# Designing a nanobody against an XRE-family transcriptional regulator

An acidic glutamate on a loop marks one edge of this binding site, beside a largely helical surface of small and polar side chains. The target is an Actinomycetes transcriptional regulator with an XRE-family helix-turn-helix domain, and the sequence may cover only one domain of it. All structures and effects described here are computed, and none is measured.

Target sequence: MTDGNRTGSALQEQAVQHLCRVLRSARETRGLTQAQIAESAGMTRNHYQLLEAGRSATGDLANPRLSTICALANVLELPLGDLLA

Starting nanobody (VHH): QVQLQESGGGLVQAGGSLRLSCAASGSTKFPLYMGWYRQAPGKQRELVAAIRITGRTDYANSVKGRFTISRDNAANTVYLQMNSLKPEDTAVYYCNVSRFINNLEIEDYWGQGTQVTVSS

In silico complex, binder last:
């Protein structure tokens, strides 16, 4: 049973699962390491690792800021919408 | 905090070649993009070539087919191979590095410039 106040809706869970798949696929296709993407996007390697796993630092479902998603879209050269749906 | 050292400029005859290099040191690894701009006397600084962490390149139309940019991510170094040089390529060439700050802003860093002079 999810805690709806902290883990978000079923749509958030679906979006996070999609985000994780796209991030991993785009990174691997480009031959980049997690460290390379994290540094290029201005985030820590640990933060990126958790995000690619769909989790926050507390173990809850990932809830990245829009600015994080936009920086990753820029680094990976993807349309922003591709990361979300 | 980020230091950029350009090398490889000089005087060359039209039709000749030069290779510029720029090593970045200091507190940045894996910048978003690295590149070269140039500024001729009385003109605005213009993009020559850029290469992103992904390897995607962008070139000014005036240099396409003649110049090739590459980067070595392990060495944090960018190169510009300039072939078939023309007098209009004469300019000061500046190395540029860009990175995200905290997922928000892109900051640019610049070298001191290296002179390229192409004689007839």
């Amino acid at each position: 049973m999810t805690d709806g106040n902290r883990t978000g809706s079923a749509l958030q869970e679906q979006a996070v699962q999609h985000l994780c798949r796209v991030l991993r696929s785009a990174r691997e296709t480009r031959g980049l390491t997690q460290a390379q993407i994290a540094e290029s996007a201005g985030m820590t390697r640990n933060h990126y690792q958790l995000l690619e796993a769909g989790r926050s630092a507390t173990g809850d479902l990932a809830n990245p800021r829009l600015s994080t998603i936009c920086a990753l879209a820029n680094v990976l050269e993807l349309p922003l919408g591709d990361l979300l749906a | 905090q980020v230091q950029l050292q350009e090398s490889g400029g000089g005087l060359v005859q039209a039709g000749g070649s030069l290779r510029l290099s720029c090593a970045a040191s200091g507190s940045t690894k894996f910048p978003l993009y690295m590149g070269w701009y140039r500024q001729a006397p009385g003109k605005q600084r213009e993009l020559v070539a850029a290469i992103r962490i992904t390897g995607r390149t962008d070139y000014a139309n005036s240099v396409k087919g003649r110049f090739t940019i590459s980067r070595d991510n392990a060495a944090n170094t960018v190169y510009l191979q300039m072939n078939s040089l023309k007098p209009e390529d004469t300019a000061v060439y500046y190395c540029n590095v860009s990175r995200f700050i905290n997922n928000l802003e892109i900051e640019d860093y610049w070298g001191q410039g290296t002179q390229v002079t192409v004689s007839s």

Numbering runs sequentially along each chain and follows no antibody scheme. Every mutation is in the nanobody, and each variant is compared with the working design, the best one up to that point.

At the start, CDR1 rests on the target's Gln36, Glu39 and Val75. CDR2 meets that glutamate, Glu77, along with Asn74 and Ser40, while CDR3 covers the surface around Ala41 and Ala71.

## Phe30 to Val, Leu32 to Ile

With valine in place of Phe30 and isoleucine in place of Leu32, predicted binding is greatly reduced. In the working design, these CDR1 residues lie against the target's Gln36 and Glu39, and its Val75, respectively. The variant cannot be placed reliably. Valine may be too short to stand in for the ring, or isoleucine's branch may fit poorly. Both mutations are dropped.

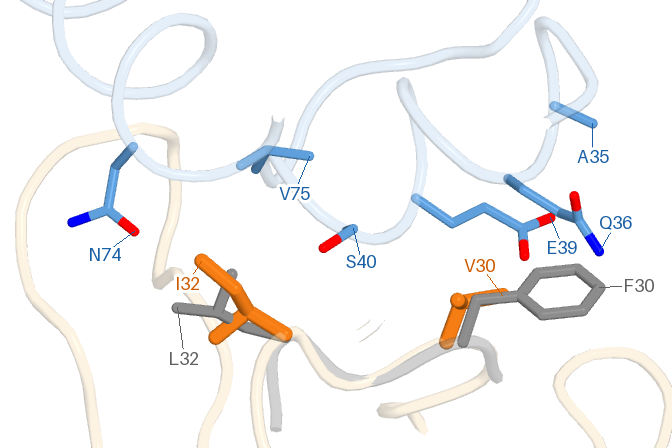
Val30 and Ile32 near target Gln36, Glu39 and Val75, with old side chains in gray, new ones in orange and target residues in blue. Dashes in these pictures mark polar contacts in a single prediction; the text goes by what most predictions agree on, which may be fewer bonds.

## Ile53 to Ser, Thr54 to Tyr

Serine in place of Ile53 and tyrosine in place of Thr54 are expected to hurt badly. In CDR2, Ile53 sits against the target's Ser40, and Thr54 hydrogen-bonds to its Glu77. No dependable binding mode emerges, perhaps because tyrosine holds its hydroxyl much farther out than threonine does. The working design stays.

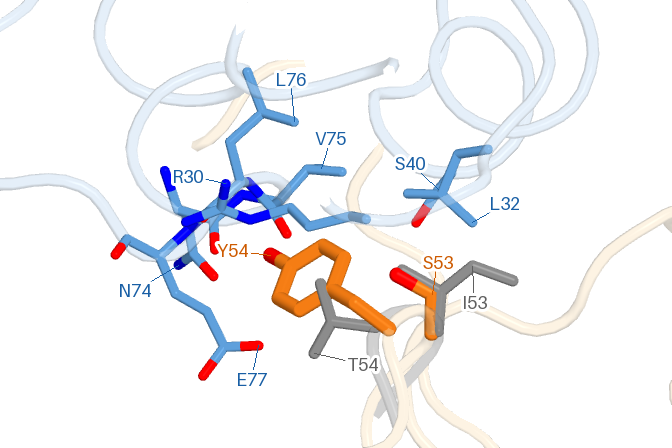
Ser53 and Tyr54 overlaid on the earlier pose, near target Ser40 and Glu77.

## Arg56 to Leu, Asn102 to Phe

The modelled interface deteriorates sharply with leucine in place of Arg56 and phenylalanine in place of Asn102. Arg56 in CDR2 forms a salt bridge with the target's Glu77, whereas Asn102 in CDR3 only grazes its Gly42. The new arrangement is uncertain, but leucine cannot pair with a carboxylate, making it the likelier cause. Neither is kept.

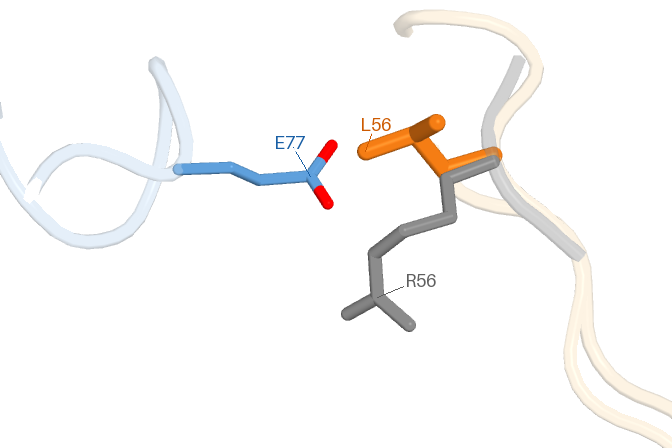
Leu56 overlaid on the earlier pose, beside target Glu77.

## Ile53 to Glu, Phe100 to Lys

Glutamate in place of Ile53, with lysine in place of Phe100, is predicted to be very harmful. The Phe100 ring of CDR3 covers the target's Ala41, Ala71, Asn74 and Val75, a mostly nonpolar patch. Charges here and beside the target's Ser40 would probably lose water without gaining partners. The variant finds no convincing position and is set aside.

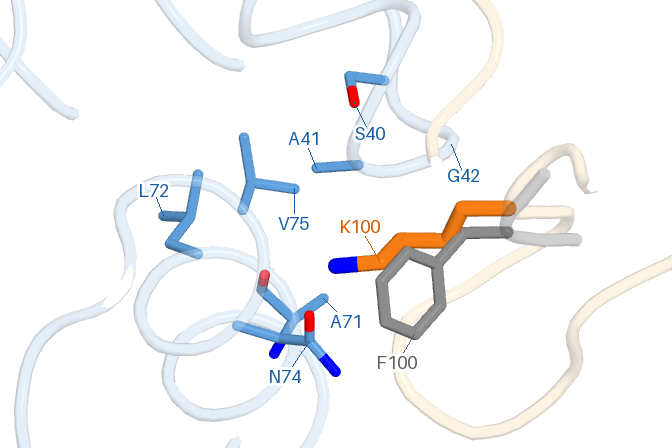
Lys100 overlaid on the earlier pose, among target Ala41, Ala71, Asn74 and Val75.

## Pro31 to Tyr, Ile53 to Tyr

Tyrosine in place of both Pro31 and Ile53 greatly reduces predicted binding. Both original residues lie by the target's Ser40, Pro31 in CDR1 only marginally. Two large rings might crowd that spot, or the loop might need proline's stiffness. No trustworthy structure is available to decide, and the pair is dropped.

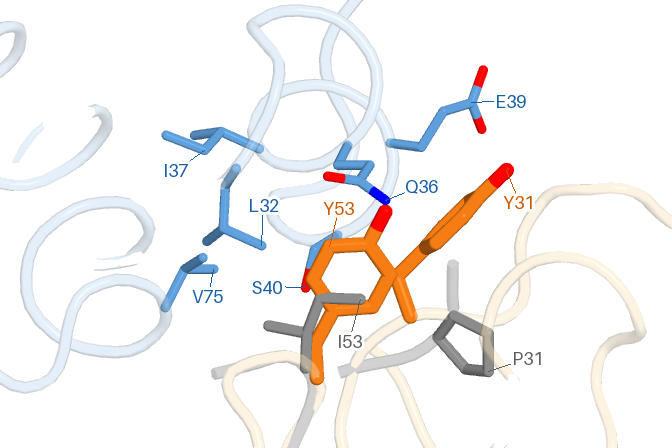
Tyr31 and Tyr53 overlaid on the earlier pose, near target Gln36, Glu39 and Ser40.

## Phe30 to Tyr, Phe100 to Tyr

Tyrosine in place of both Phe30 and Phe100 is expected to help. Tyr30 keeps the contacts with the target's Gln36 and Glu39 and also reaches Ala35. Tyr100 stays on the target's Ala41, Ala71 and Asn74, eases off Val75 in this model, and adds a hydrogen bond to Asn74. Keeping a ring while adding a hydroxyl plausibly suits surfaces with mixed polarity, though the credit cannot be divided. Both enter the working design.

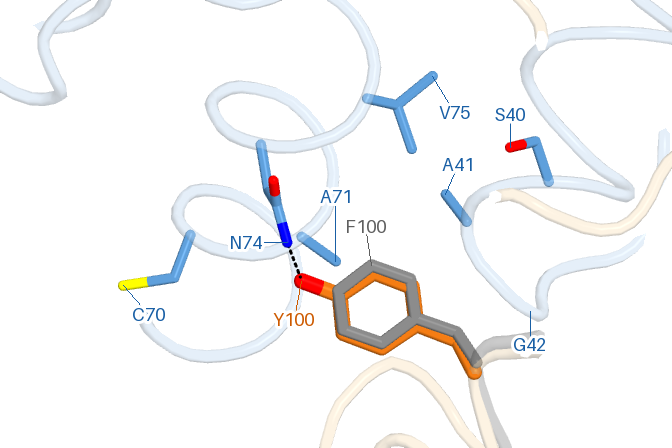
Tyr100 among target Ala41, Ala71, Asn74 and Val75.

## Asp58 to Lys, Asn103 to Pro

With lysine in place of Asp58 and proline in place of Asn103, the modelled interface improves. Position 58 in CDR2 has no lasting target contact either way. Asn103 in CDR3 hydrogen-bonds to the target's Thr68 and the backbone of Ala41 and Gly42. Proline gives up those bonds and nestles against Gly42, Ser67 and Thr68, while the nanobody's Leu104 now meets Ser67. Proline may hold the loop in a useful shape, although Lys58 could contribute through overall charge. Both are carried forward.

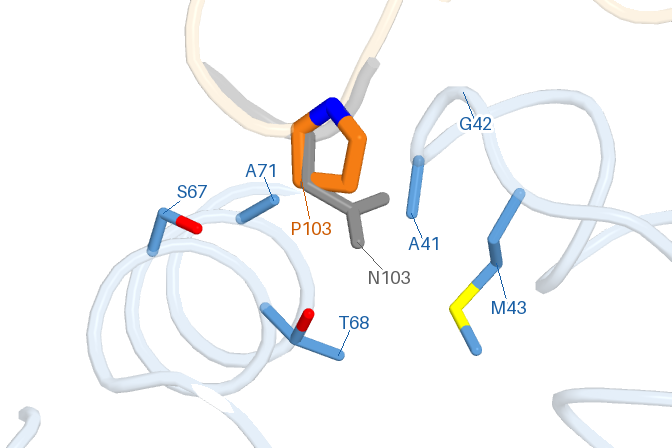
Pro103 near target Gly42, Ser67 and Thr68.

## Lys29 to Ala, Thr54 to Lys

Alanine in place of Lys29 and lysine in place of Thr54 are predicted to be strongly harmful. Lys29 in CDR1 only brushes the target's Glu39, while Thr54 bonds to its Glu77. Lysine might seem a good partner for that acid, but it is long and would join two nanobody arginines already there. This remains conjecture, as the variant has no reliable placement. Neither is kept.

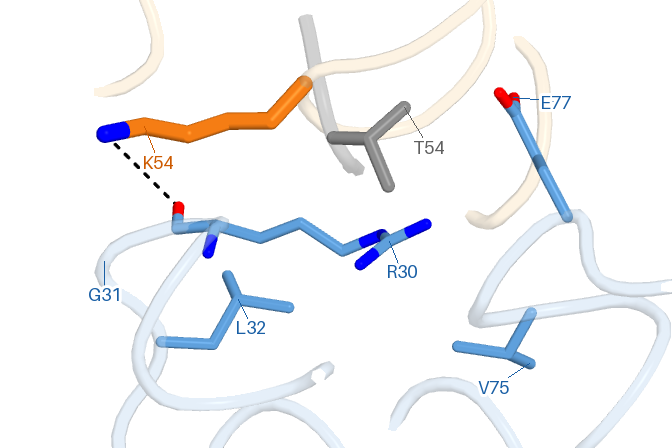
Lys54 near target Arg30, Val75 and Glu77.

## Leu32 to Phe, Pro103 to Ile

Predicted binding falls steeply with phenylalanine in place of Leu32 and isoleucine in place of Pro103. The leucine rests on the target's Val75, and the proline on its Gly42, Ser67 and Thr68. The variant settles into no clear binding mode. Both replacements are hydrophobic, so shape or loop stiffness may be what is missing. The working design stands.

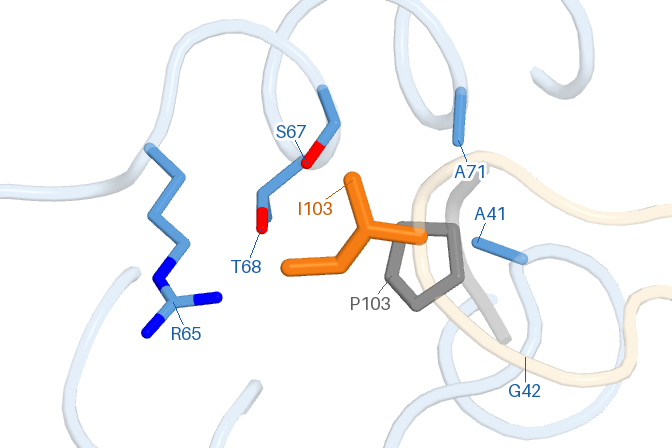
Ile103 overlaid on the earlier pose, near target Gly42, Ser67 and Thr68.

## Tyr30 to Arg, Leu104 to Arg

Arginine in place of both Tyr30 and Leu104 is expected to hurt considerably. The nanobody's Arg30 keeps only the target's Gln36, losing Ala35 and Glu39. Arg104 leaves the target's Ser67 and comes close to its Arg65, a like charge. Elsewhere, the nanobody's Pro103 slips off Ser67 and its Ile53 gains Gln36. Lost ring contact and charge repulsion could both contribute, and the pair is discarded.

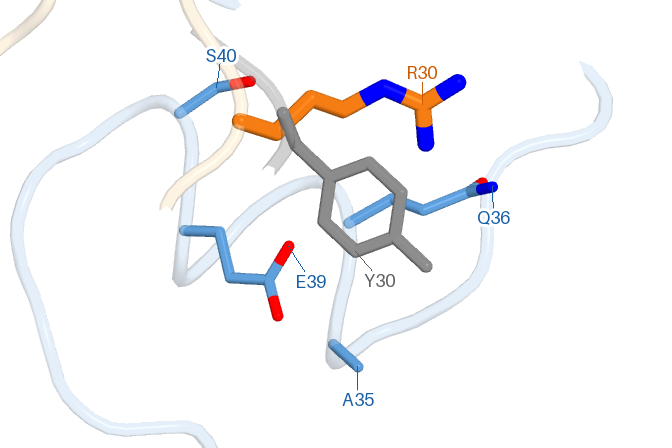
The nanobody's Arg30 near target Ala35, Gln36 and Glu39.

## Leu104 to Glu, Asp108 to Ser

Glutamate in place of Leu104, with serine in place of Asp108, improves predicted binding. Leucine simply lies against the target's Ser67. Glutamate keeps that contact, hydrogen-bonds to Ser67 and forms a salt bridge with the target's Arg65, although Pro103 loses its own hold on Ser67. Position 108 in CDR3 has no steady contact before or after. Given the repulsion seen with Arg104, charge pairing is the likely explanation. Both mutations join the working design.

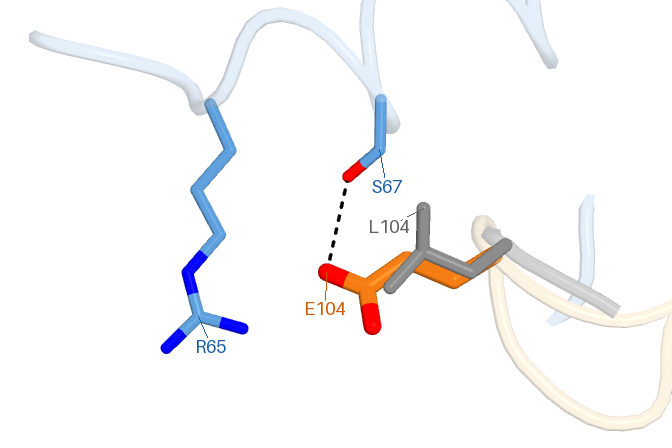
Glu104 beside target Arg65 and Ser67.

## Leu32 to Arg, Ile106 to Gly

The modelled interface deteriorates severely with arginine in place of Leu32 and glycine in place of Ile106. The leucine has a hydrophobic partner in the target's Val75, while Ile106 in CDR3 just skims its Asn74. The variant's position is unresolved. A charge would be poorly suited to Val75, and glycine may loosen the loop. Both are dropped.

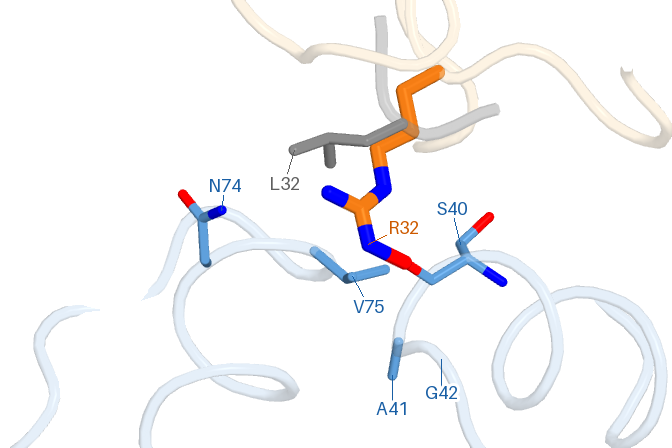
The nanobody's Arg32 near target Ser40, Asn74 and Val75.

## Ile53 to Val, Arg56 to Glu

Valine in place of Ile53 and glutamate in place of Arg56 are predicted to be highly harmful. By now Ile53 makes only glancing contact with the target's Leu32, Ser40 and Val75, and valine is a modest trim. Glu56, however, would put an acid where arginine pairs with the target's Glu77. Repulsion is the natural suspect, though no credible complex confirms it. Neither is retained.

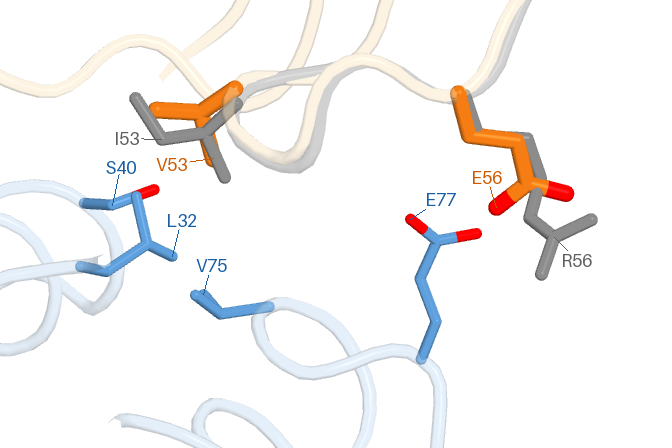
Val53 and Glu56 overlaid on the earlier pose, near target Ser40, Val75 and Glu77.

## Arg52 to Thr, Thr54 to Ser

With threonine in place of Arg52 and serine in place of Thr54, predicted binding is much reduced. Arg52 in CDR2 hydrogen-bonds to the side chain and backbone of the target's Asn74 and forms a salt bridge with Glu77. Threonine lacks the reach and charge for this. Serine keeps a hydroxyl at 54 but loses a methyl group, which may also matter. The variant cannot be positioned with confidence and is dropped.

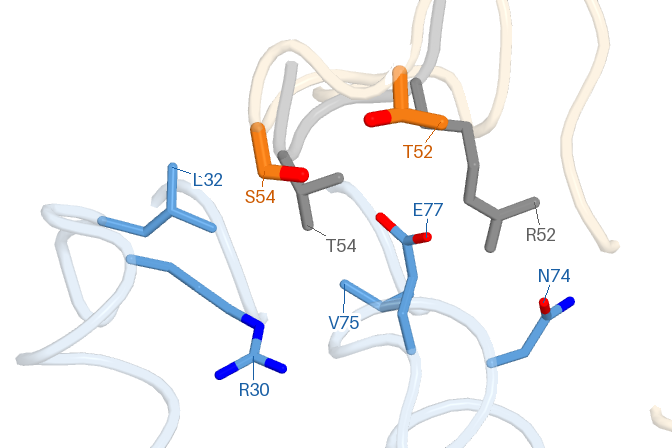
Thr52 and Ser54 overlaid on the earlier pose, near target Asn74 and Glu77.

## Arg52 to Ile, Asn102 to Gln

Isoleucine in place of Arg52 and glutamine in place of Asn102 are expected to hurt. Ile52 still touches the target's Glu77, but the salt bridge and the bonds to Asn74 are gone. The nanobody's Thr54 shifts its packing from Glu77 to the target's Arg30, and Tyr100 loses Val75. Gln102, like asparagine, only grazes the target's Ala41 and Gly42, so the missing arginine probably explains the decline. The working design stays.

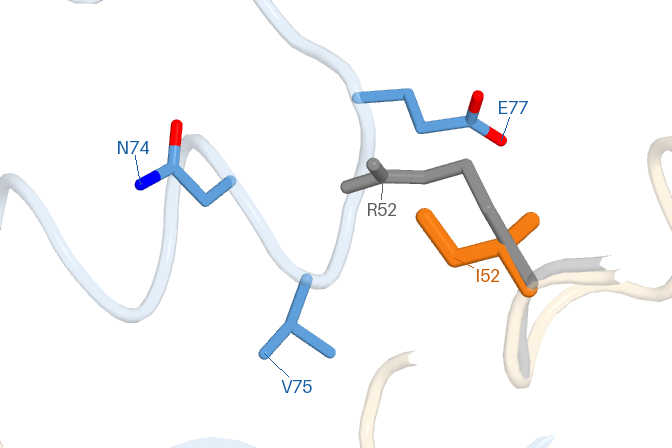
Ile52 near target Asn74, Val75 and Glu77.

## Thr54 to Phe, Tyr100 to Pro

Phenylalanine in place of Thr54, with proline in place of Tyr100, makes the modelled interface deteriorate drastically. In the working design, Tyr100 spans the target's Ser40, Ala41, Ala71 and Val75 and bonds to Asn74. Proline could hardly cover that area, and phenylalanine has no hydroxyl to offer the target's Glu77. Either could explain the lack of a dependable binding mode, and both are discarded.

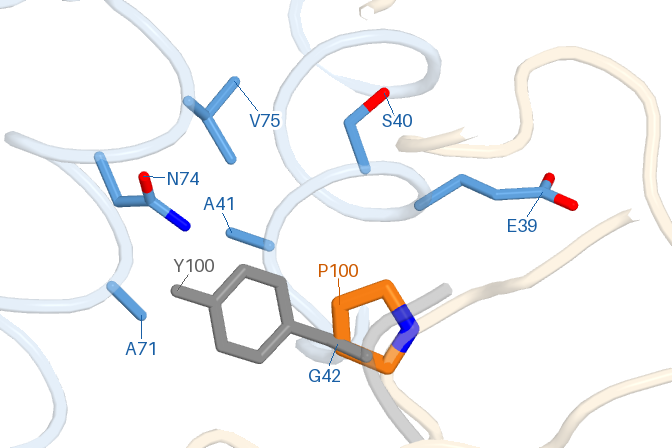
Pro100 among target Ala41, Ala71, Asn74 and Val75.

## Tyr30 to Ser, Ile53 to Arg

Serine in place of Tyr30 and arginine in place of Ile53 are predicted to do major harm. Serine removes the ring lying along the target's Gln36 and Glu39. Arginine brings a long, charged chain toward the target's Leu32, Ser40 and Val75, which offer no opposite charge. The resulting complex is too uncertain to show which matters more. Neither is kept.

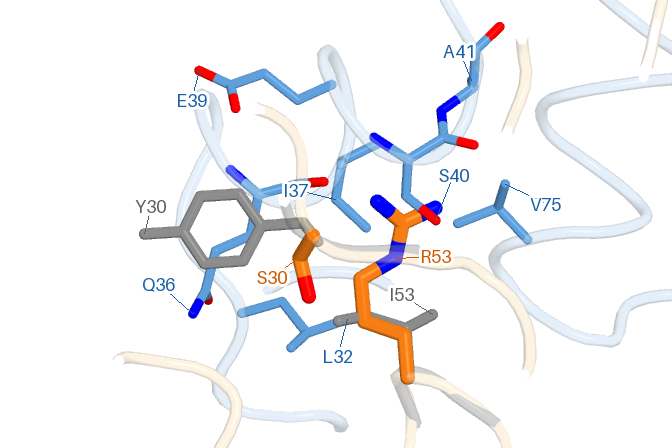
Ser30 and Arg53 overlaid on the earlier pose, near target Gln36, Glu39, Ser40 and Val75.

## Ile53 to Phe, Tyr100 to Phe

With phenylalanine in place of both Ile53 and Tyr100, predicted binding is essentially unchanged. Phe53 sits more firmly than isoleucine on the target's Leu32, Ser40 and Val75, and reaches Gln36. Phe100 covers the same patch as tyrosine but loses the hydrogen bond to Asn74. The nanobody's Tyr30 also gains the target's Ser40, and the nanobody's Leu32 gains Asn74. Extra packing may offset the lost bond, or both mutations may be harmless. The working design is retained.

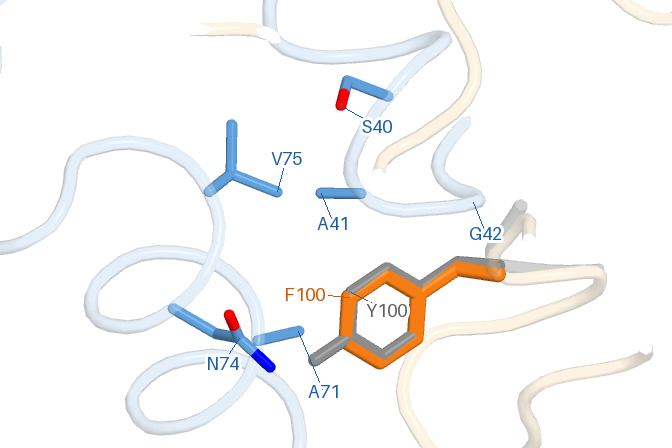
Phe100 among target Ser40, Ala41, Ala71, Asn74 and Val75.

## Lys29 to His, Pro31 to Tyr

Histidine in place of Lys29 and tyrosine in place of Pro31 reduce predicted binding. Before and after, position 29 only brushes the target's Glu39, and position 31 its Ser40. The contacts do not explain the result, though a change in CDR1 shape or charge might. The pair is dropped.

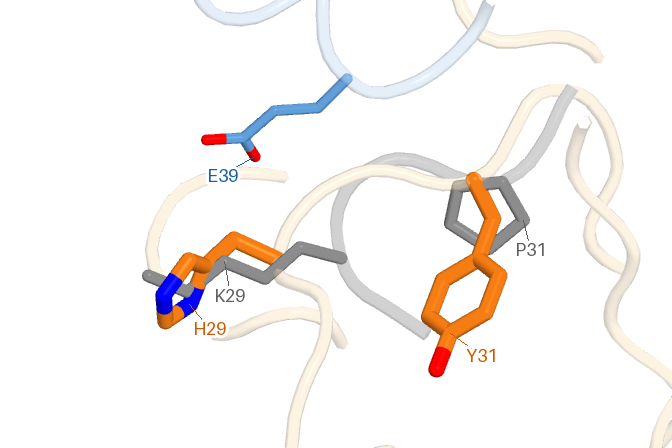
His29 and Tyr31, with target Glu39.

## The best design

The best design is the one that gains Glu104 and Ser108, and it also carries Tyr30, Lys58, Tyr100 and Pro103. Its predicted binding is greatly improved over the start, and its interface is modelled with confidence.

Final nanobody: QVQLQESGGGLVQAGGSLRLSCAASGSTKYPLYMGWYRQAPGKQRELVAAIRITGRTKYANSVKGRFTISRDNAANTVYLQMNSLKPEDTAVYYCNVSRYINPEEIESYWGQGTQVTVSS

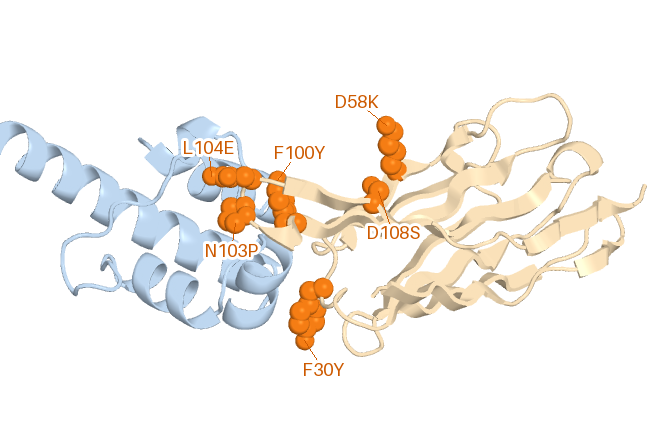
The whole final complex, with the target in pale blue, the nanobody in pale orange and side chains that differ from the start as orange spheres.

## What this target wants from a binder

Because mutations come in pairs, the preferences at single positions are inferences. The predictions favor meeting the target's Glu77 with Arg52, Thr54 and Arg56, with Arg52 also bonding to Asn74. Every variant that alters this group is predicted to bind less well.

They also favor aromatic rings at nanobody position 30, along the target's Gln36 and Glu39, and at position 100, over its Ala41, Ala71 and Val75. Tyrosine serves at both, and phenylalanine remains plausible. The nanobody's Leu32 suits the target's Val75, and position 53 accommodates isoleucine or, alongside Phe100, phenylalanine. Farther along CDR3, the preferred residues are proline at 103, against the target's Gly42 and Thr68, and glutamate at 104, facing its Arg65 and Ser67. Lys58 and Ser108 have no evident interface role.

The predictions argue against small or charged replacements for the rings, charges at nanobody positions 32 and 53, an acid facing Glu77 and a base facing Arg65. Even the lightly contacting Lys29 and Pro31 appear best left alone.